Biochemist: A tyrosine on one of the target's strands offers both an aromatic face and a hydroxyl. The target is a DUF2171 domain-containing protein from a Deltaproteobacteria bacterium: MDNQDRPAPPAASAPADQFYRGRIVRLSSGRQSGVVQSYSTGREIPFAFAHVVVLGDKRRFDDLHIATEVAYDVSWTSSGLRISVMKILN

The starting binder is a nanobody, numbered sequentially: QVQLQESGGGLVMTGGSLRLSCAVSGRTSSTLAIAWFRQAPGKEREFVSGMNLFDGGTYSADSVKDRFTISRDKTKNTVYLQMNSLKPEDTAVYYCAASRSGGPRLLLLAEKYDYWGQGTQVTVSS

In silico complex, binder last:
């Protein structure tokens, strides 16, 4: 078994291949929150930026704009389904 | 809470087949991944096959991907592992696990799973 801690599910090697992909469709600067629309499911998943683990070079809420592409994970919380991890792609 | 109960293990000859079942109960709507792991004596637990419940995607470890298939019956809240062309190296205790987190890479990571079954023994003899 050739893997470094278990292989990533897909054969692709890009960092975003390790995550779901989507784009920002709403933002609220006052609450520092927003919504990602999933490329794979079309679902809209909310986030509160303070609760998101942010990866990569771009790490601030101000780096997000409508249509910004993100890689993400999700988690089920007491408030429902939320973005739990985000990497800001462009 | 989510409870998981594995069944379907047993003794089988090399080249044979088994189907494992994982019955899922409790707050099943809060689960975003279900996967099978296995542990042979003296070895670390390893990922076998899993399902992302966020998008329905599946992934199996390279050592089993041509022989094992994960599937789900939503009406019975049951996940299956169909194991074909079994080899002695497949001998292990097989565990079903569930996570409240979802992501393609997270599927492989045992430490991301919140709930575990008790395990079912699979023994493949020559």
């Amino acid at each position: 078994m050739d893997n470094q801690d278990r292989p990533a599910p897909p054969a692709a090697s890009a960092p975003a291949d390790q995550f779901y992909r989507g784009r920002i469709v709403r933002l609220s600067s006052g609450r520092q929150s927003g919504v990602v629309q999933s490329y794979s499911t079309g679902r809209e998943i909310p986030f509160a930026f303070a609760h998101v683990v942010v990866l990569g070079d771009k790490r601030r809420f101000d780096d997000l704009h409508i249509a910004t592409e993100v890689a993400y994970d999700v988690s089920w919380t007491s408030s429902g389904l939320r973005i739990s991890v985000m990497k800001i792609l462009n | 809470q989510v409870q998981l109960q594995e069944s379907g293990g047993g003794l089988v000859m090399t080249g044979g087949s088994l189907r494992l079942s994982c019955a899922v109960s409790g707050r099943t709507s809060s689960t975003l991944a279900i996967a099978w792991f296995r542990q042979a004596p003296g070895k670390e637990r390893e990922f076998v096959s899993g399902m992302n419940l966020f998008d329905g995607g599946t992934y199996s470890a390279d050592s089993v991907k041509d022989r094992f298939t994960i599937s789900r019956d939503k009406t019975k809240n049951t996940v299956y592992l169909q194991m074909n062309s079994l080899k002695p190296e497949d001998t292990a205790v097989y565990y079903c696990a569930a996570s409240r987190s979802g992501g393609p890479r997270l599927l492989l990571l045992a430490e991301k799973y919140d709930y575990w079954g008790q395990g079912t023994q699979v023994t493949v003899s020559s």

Structural biologist: That tyrosine is Tyr20, and it lies against the binder's CDR2 and CDR3. Nearby, the CDR3 backbone hydrogen-bonds to target Val74 and Trp76. All structures and binding effects here are predicted, not measured. Each trial is compared with the template, the best design so far.

Biochemist: What comes of D55R with L109A?

Structural biologist: Asp55 in CDR2 rests on target Tyr20, while Leu109 in CDR3 has no steady contact. The pair is predicted to be severely damaging, leaving no reliable pose. Either mutation could be responsible.

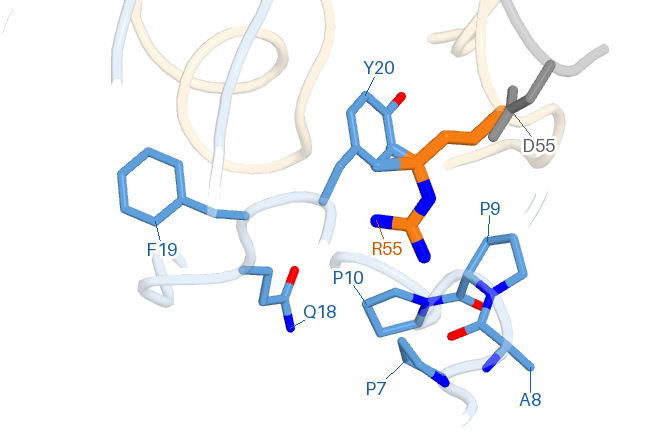
D55R near target Phe19 and Tyr20, with the old side chain gray, the new one orange and target residues blue. In every panel, a dashed line is a polar contact in that particular model; a bond that most other predictions lack is treated as absent in the text.

Biochemist: And F54E with P104G?

Structural biologist: Phe54 in CDR2 nestles among target Tyr20, Ile45, Tyr72, Val74, Leu81 and their neighbors. Pro104 in CDR3 lies along target Gln18, Phe19 and Tyr20. The modelled interface deteriorates sharply, with no trustworthy placement. Burying a charge is probably costly, and glycine may loosen the loop.

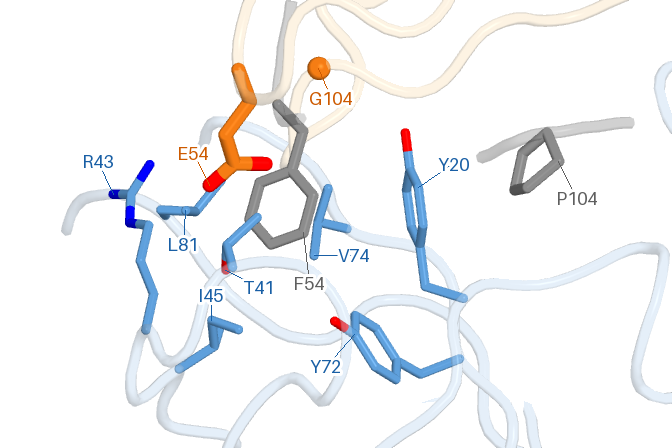
F54E and P104G, overlaid on the template's pose, with target Tyr20, Ile45 and Val74.

Biochemist: How about S30Y and L32F in CDR1?

Structural biologist: Ser30 touches target Trp76, and Leu32 meets Val74, Ser75, Trp76 and Leu81. The variant comes out behind in the prediction. Tyr30 keeps that tryptophan contact, but Phe32 meets target Tyr20 and Val74, leaving Leu81. The pose shifts and CDR3 loses contacts with target Gln18 and Asp73, perhaps because the rings need more room.

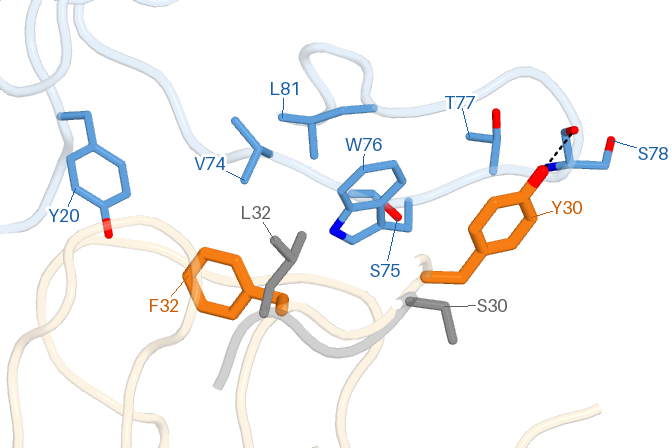
L32F and S30Y beside target Val74, Trp76 and Leu81.

Biochemist: What about F54V with R105K?

Structural biologist: Phe54 fills that largely hydrophobic patch, and Arg105 in CDR3 makes a backbone hydrogen bond with target Gln18. The pair is predicted to be highly damaging, and no dependable pose emerges. Valine may be too small for the patch, though lysine could contribute.

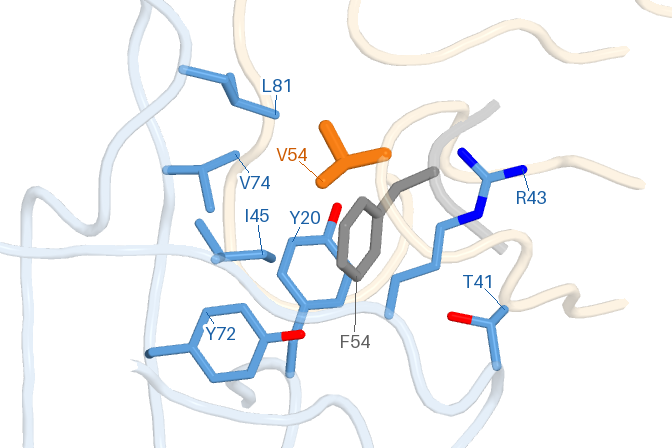
F54V among target Tyr20, Ile45, Tyr72 and Leu81.

Biochemist: Next, Y59I and L108D?

Structural biologist: Neither Tyr59 in CDR2 nor Leu108 in CDR3 touches the target consistently. The variant falls far behind in the prediction, without a credible pose. Target contacts don't explain this; these residues may support the binder's own loops.

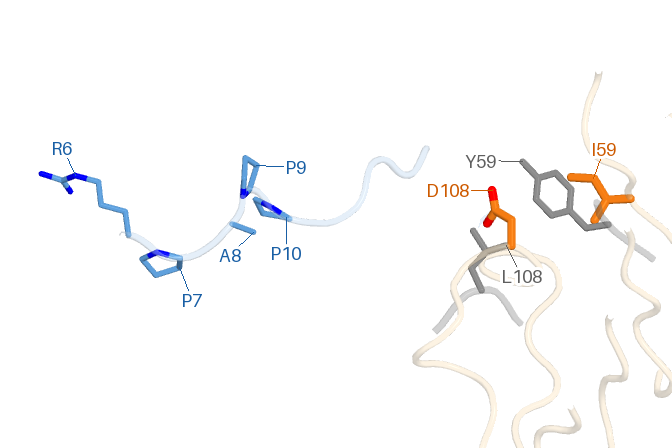
Y59I and L108D near target Pro7, Pro9 and Pro10.

Biochemist: And G102A with L108F?

Structural biologist: Gly102 in CDR3 pairs its backbone with target Val74, while Leu108 has no lasting partner. The modelled interface improves, making this the template. Ala102 keeps the bond, and Phe108 reaches target Pro10. The pose shifts, binder Ser101 gains a hydrogen bond to target Ser75, and Arg105 loses its backbone bond. Aromatic rings stack well on proline, and alanine may steady the loop, but neither effect is isolated.

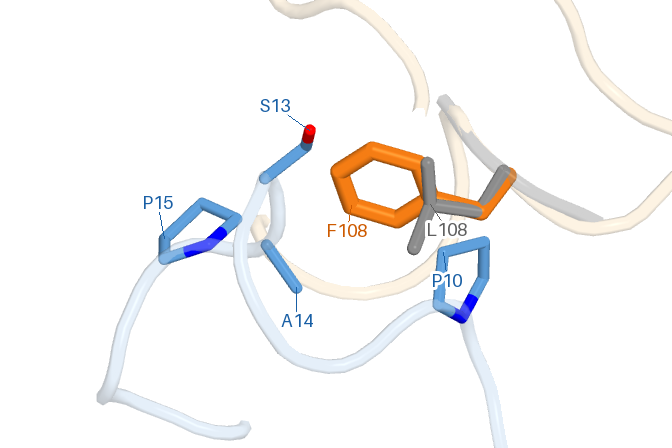
L108F near target Pro10 and Ser13.

Biochemist: What do L32A, Y59F and E111Y do?

Structural biologist: Leu32 now sits against target Ser75 and Leu81. Tyr59 and CDR3's Glu111 lack steady contacts. The trio is predicted to be very damaging, with no convincing pose. Shortening the leucine may leave a gap, although the other mutations could matter.

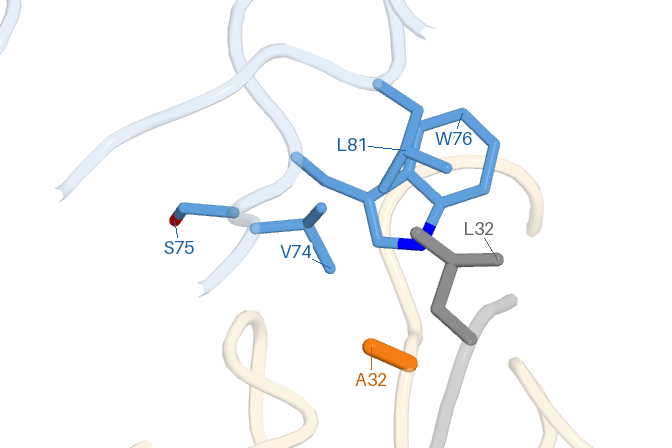
L32A beside target Ser75 and Leu81.

Biochemist: How about R100E, G103K and F108V, all in CDR3?

Structural biologist: Arg100 pairs its backbone with target Trp76, Gly103 grazes Tyr20 and Asp73, and Phe108 rests on Pro10. The modelled interface deteriorates badly, and the placement becomes uncertain. Lysine may crowd the glycine's spot and valine may miss the proline, while the charge reversal adds another suspect.

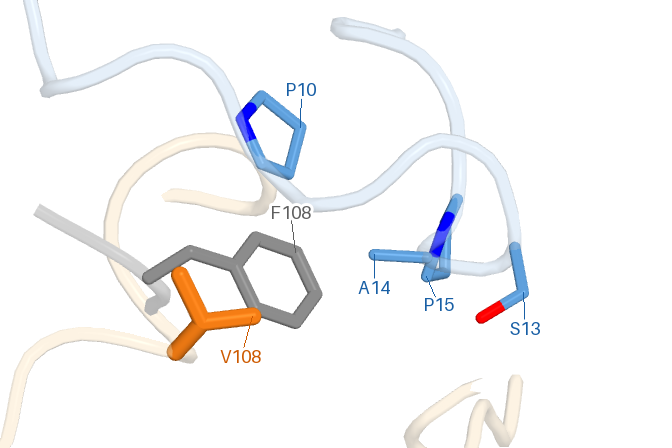
F108V near target Pro10 and Ser13.

Biochemist: And L32Y, S101H and L106N?

Structural biologist: Leu32 contacts target Ser75 and Leu81, Ser101 hydrogen-bonds to that same serine, and Leu106 in CDR3 leans on target Asp73. This comes out far behind in the prediction, lacking a reliable pose. Two larger side chains may crowd the strand.

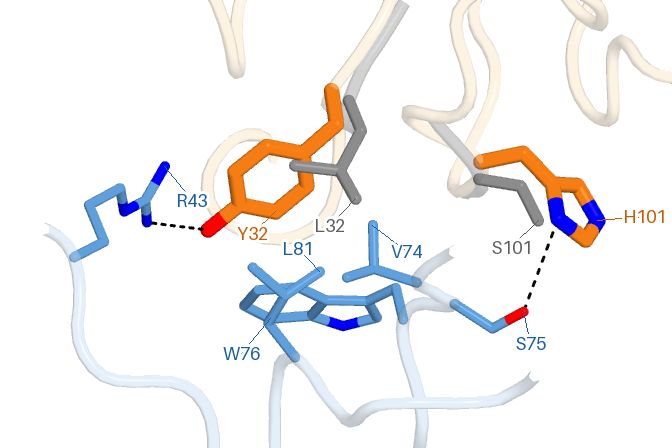
L32Y and S101H near target Ser75, Trp76 and Leu81.

Biochemist: What about L32P with S101P?

Structural biologist: Both original residues meet target Ser75, one by packing and one by hydrogen bonding. The prolines are predicted to be strongly damaging, with no settled pose. Proline has neither a hydroxyl nor a backbone NH, and could distort either loop.

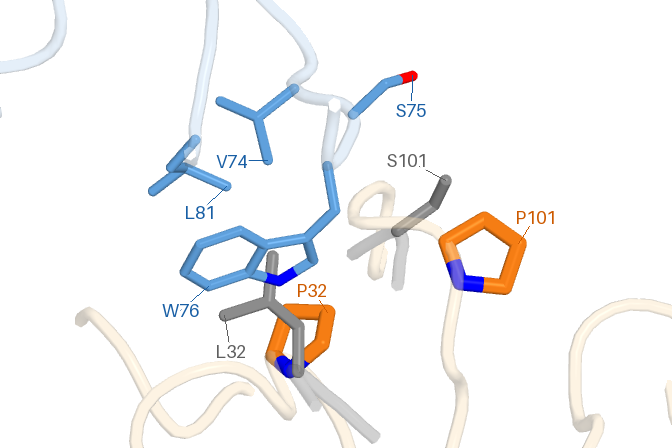
L32P and S101P beside target Val74, Ser75 and Trp76.

Biochemist: Then S30T, N52D and L107I?

Structural biologist: Ser30 touches target Trp76, Asn52 in CDR2 hydrogen-bonds to Tyr20, and Leu107 in CDR3 has no regular contact. The variant comes out ahead in the prediction and becomes the template. Thr30 keeps its contact, Ile107 still has none, and Asp52 both bonds to and presses against target Tyr20. In a shifted pose, binder Ala102 and Gly103 also engage that tyrosine, while Asp55 draws back. A carboxylate is a good acceptor for a phenolic hydroxyl, which may help, but the credit can't be divided.

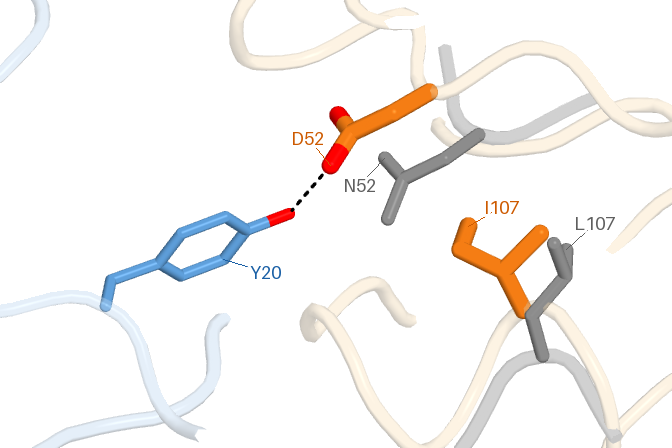
N52D and L107I, with target Tyr20.

Biochemist: What follows from T30S with L106D?

Structural biologist: Thr30 lies on target Trp76, and Leu106 on Asp73. The modelled interface deteriorates greatly, leaving no dependable pose. Earlier templates accommodated Ser30, so repulsion between the two aspartates is the likelier cause.

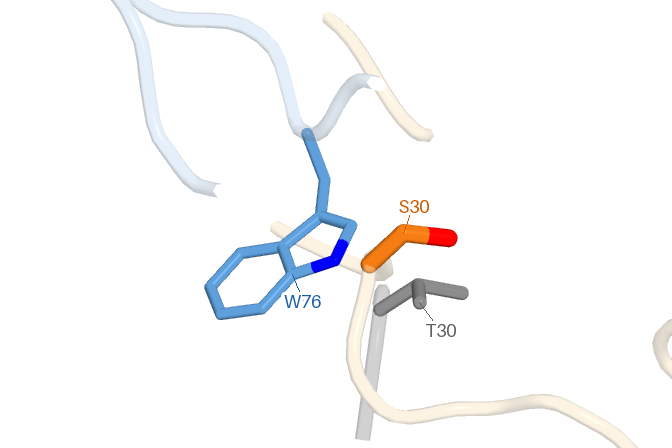
T30S, overlaid on the template's pose, beside target Trp76.

Biochemist: And T30S with P104G?

Structural biologist: Thr30 meets target Trp76, and Pro104 covers Gln18, Phe19 and Tyr20. The pair is predicted to be heavily damaging. Ser30 retains its contact, but Gly104 only brushes the target, and binder Asp52 and Phe108 lose some packing. The proline probably supplies both surface and rigidity.

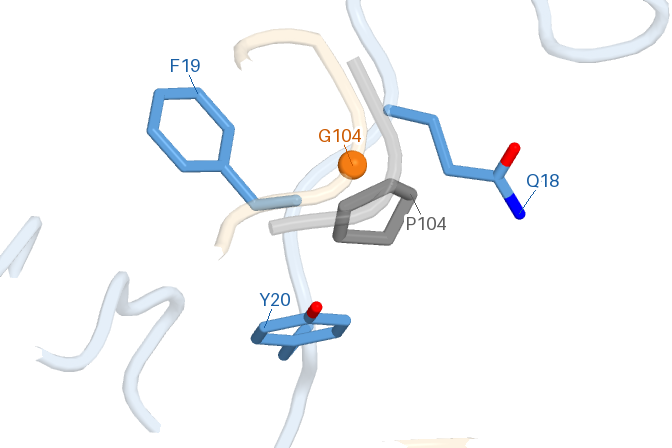
P104G beside target Gln18, Phe19 and Tyr20.

Biochemist: How do A33L and D55K fare?

Structural biologist: Ala33 in CDR1 has no steady contact, and Asp55 now only skims target Tyr20, Ser40 and Thr41. They are predicted to be advantageous, and both enter the template. Lys55 settles against target Tyr20 and Ser40, and Arg105 gains packing on Gln18, although Leu32 loses some contacts. Lysine's long chain may suit the ring, and Leu33, still without a target partner, may act indirectly. The earlier Arg55 came with another template and another mutation, so it says little against positive charge.

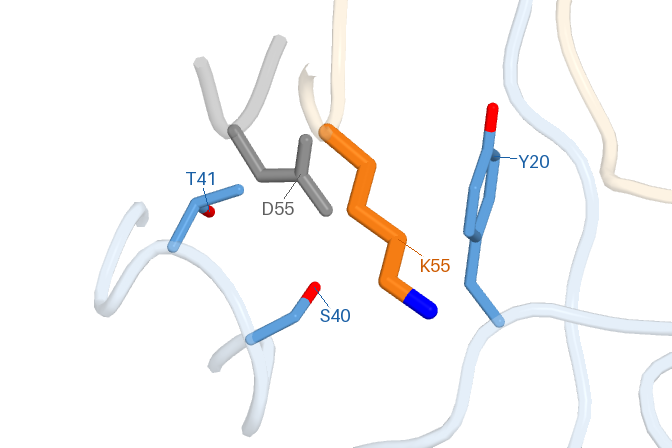
D55K beside target Tyr20, Ser40 and Thr41.

Biochemist: What about K55L, R105H and L106Y?

Structural biologist: Lys55 touches target Tyr20 and Ser40. Arg105 contacts Gln18 and Phe19 and forms a salt bridge with target Asp73, which Leu106 also touches. The variant comes out behind in the prediction. In a shifted pose, Leu55 meets target Phe19 and Tyr20, and Tyr106 hydrogen-bonds to Asp73, but His105 merely grazes Ala16. The lost salt bridge and reduced contact with the target tyrosine may outweigh the new bond.

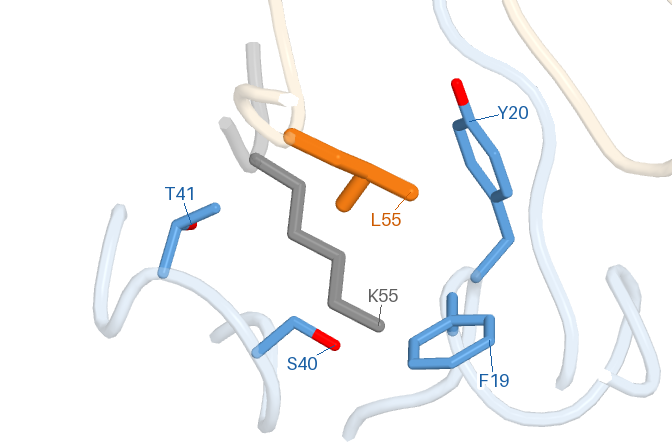
K55L near target Phe19, Tyr20 and Ser40.

Biochemist: And R100Y with A102W?

Structural biologist: Arg100 and Ala102 pair their backbones with target Trp76 and Val74, and the alanine also touches Tyr20. The modelled interface deteriorates drastically, with no credible pose. Tryptophan probably overfills a space that accepts glycine or alanine, though Tyr100 may contribute.

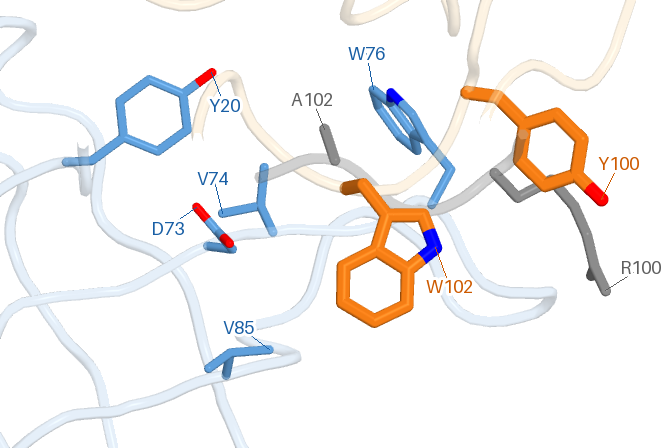
R100Y and A102W near target Tyr20, Val74 and Trp76.

Biochemist: Which design is best overall?

Structural biologist: The template carrying S30T, A33L, N52D, D55K, G102A, L107I and L108F. It comes out far ahead of the start in the prediction, with a confidently modelled interface: QVQLQESGGGLVMTGGSLRLSCAVSGRTSTTLLIAWFRQAPGKEREFVSGMDLFKGGTYSADSVKDRFTISRDKTKNTVYLQMNSLKPEDTAVYYCAASRSAGPRLIFLAEKYDYWGQGTQVTVSS

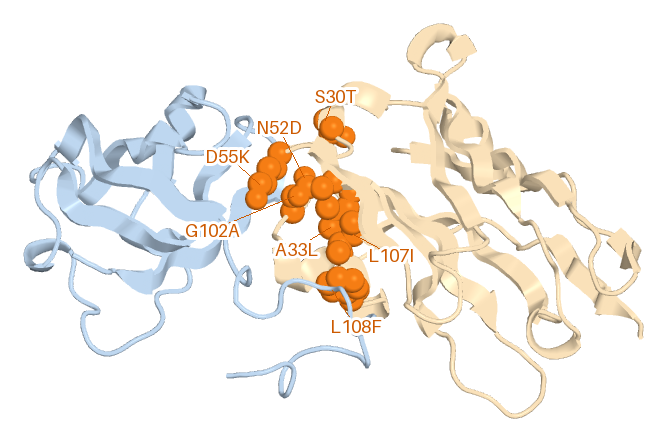
The final complex, with the target pale blue, the binder pale orange and side chains that differ from the start as orange spheres.

Biochemist: So what does this target want from a binder?

Structural biologist: The predictions favor surrounding target Tyr20 with a hydrogen-bond acceptor at binder position 52, a large hydrophobic ring at 54, a long side chain at 55 and proline at 104. Along the target's Asp73 to Trp76 strand, they favor backbone pairing through Arg100 and Ala102, small residues at 101 to 103, and Arg105 and Leu106 against the aspartate. At the edges, Thr30 meets target Trp76, Leu32 meets Leu81, and Phe108 covers Pro9 and Pro10.

They disfavor shrinking or charging Phe54, replacing Leu32 or Pro104, crowding the strand, and placing an acid beside target Asp73. Since every trial combines mutations, these preferences remain inferences.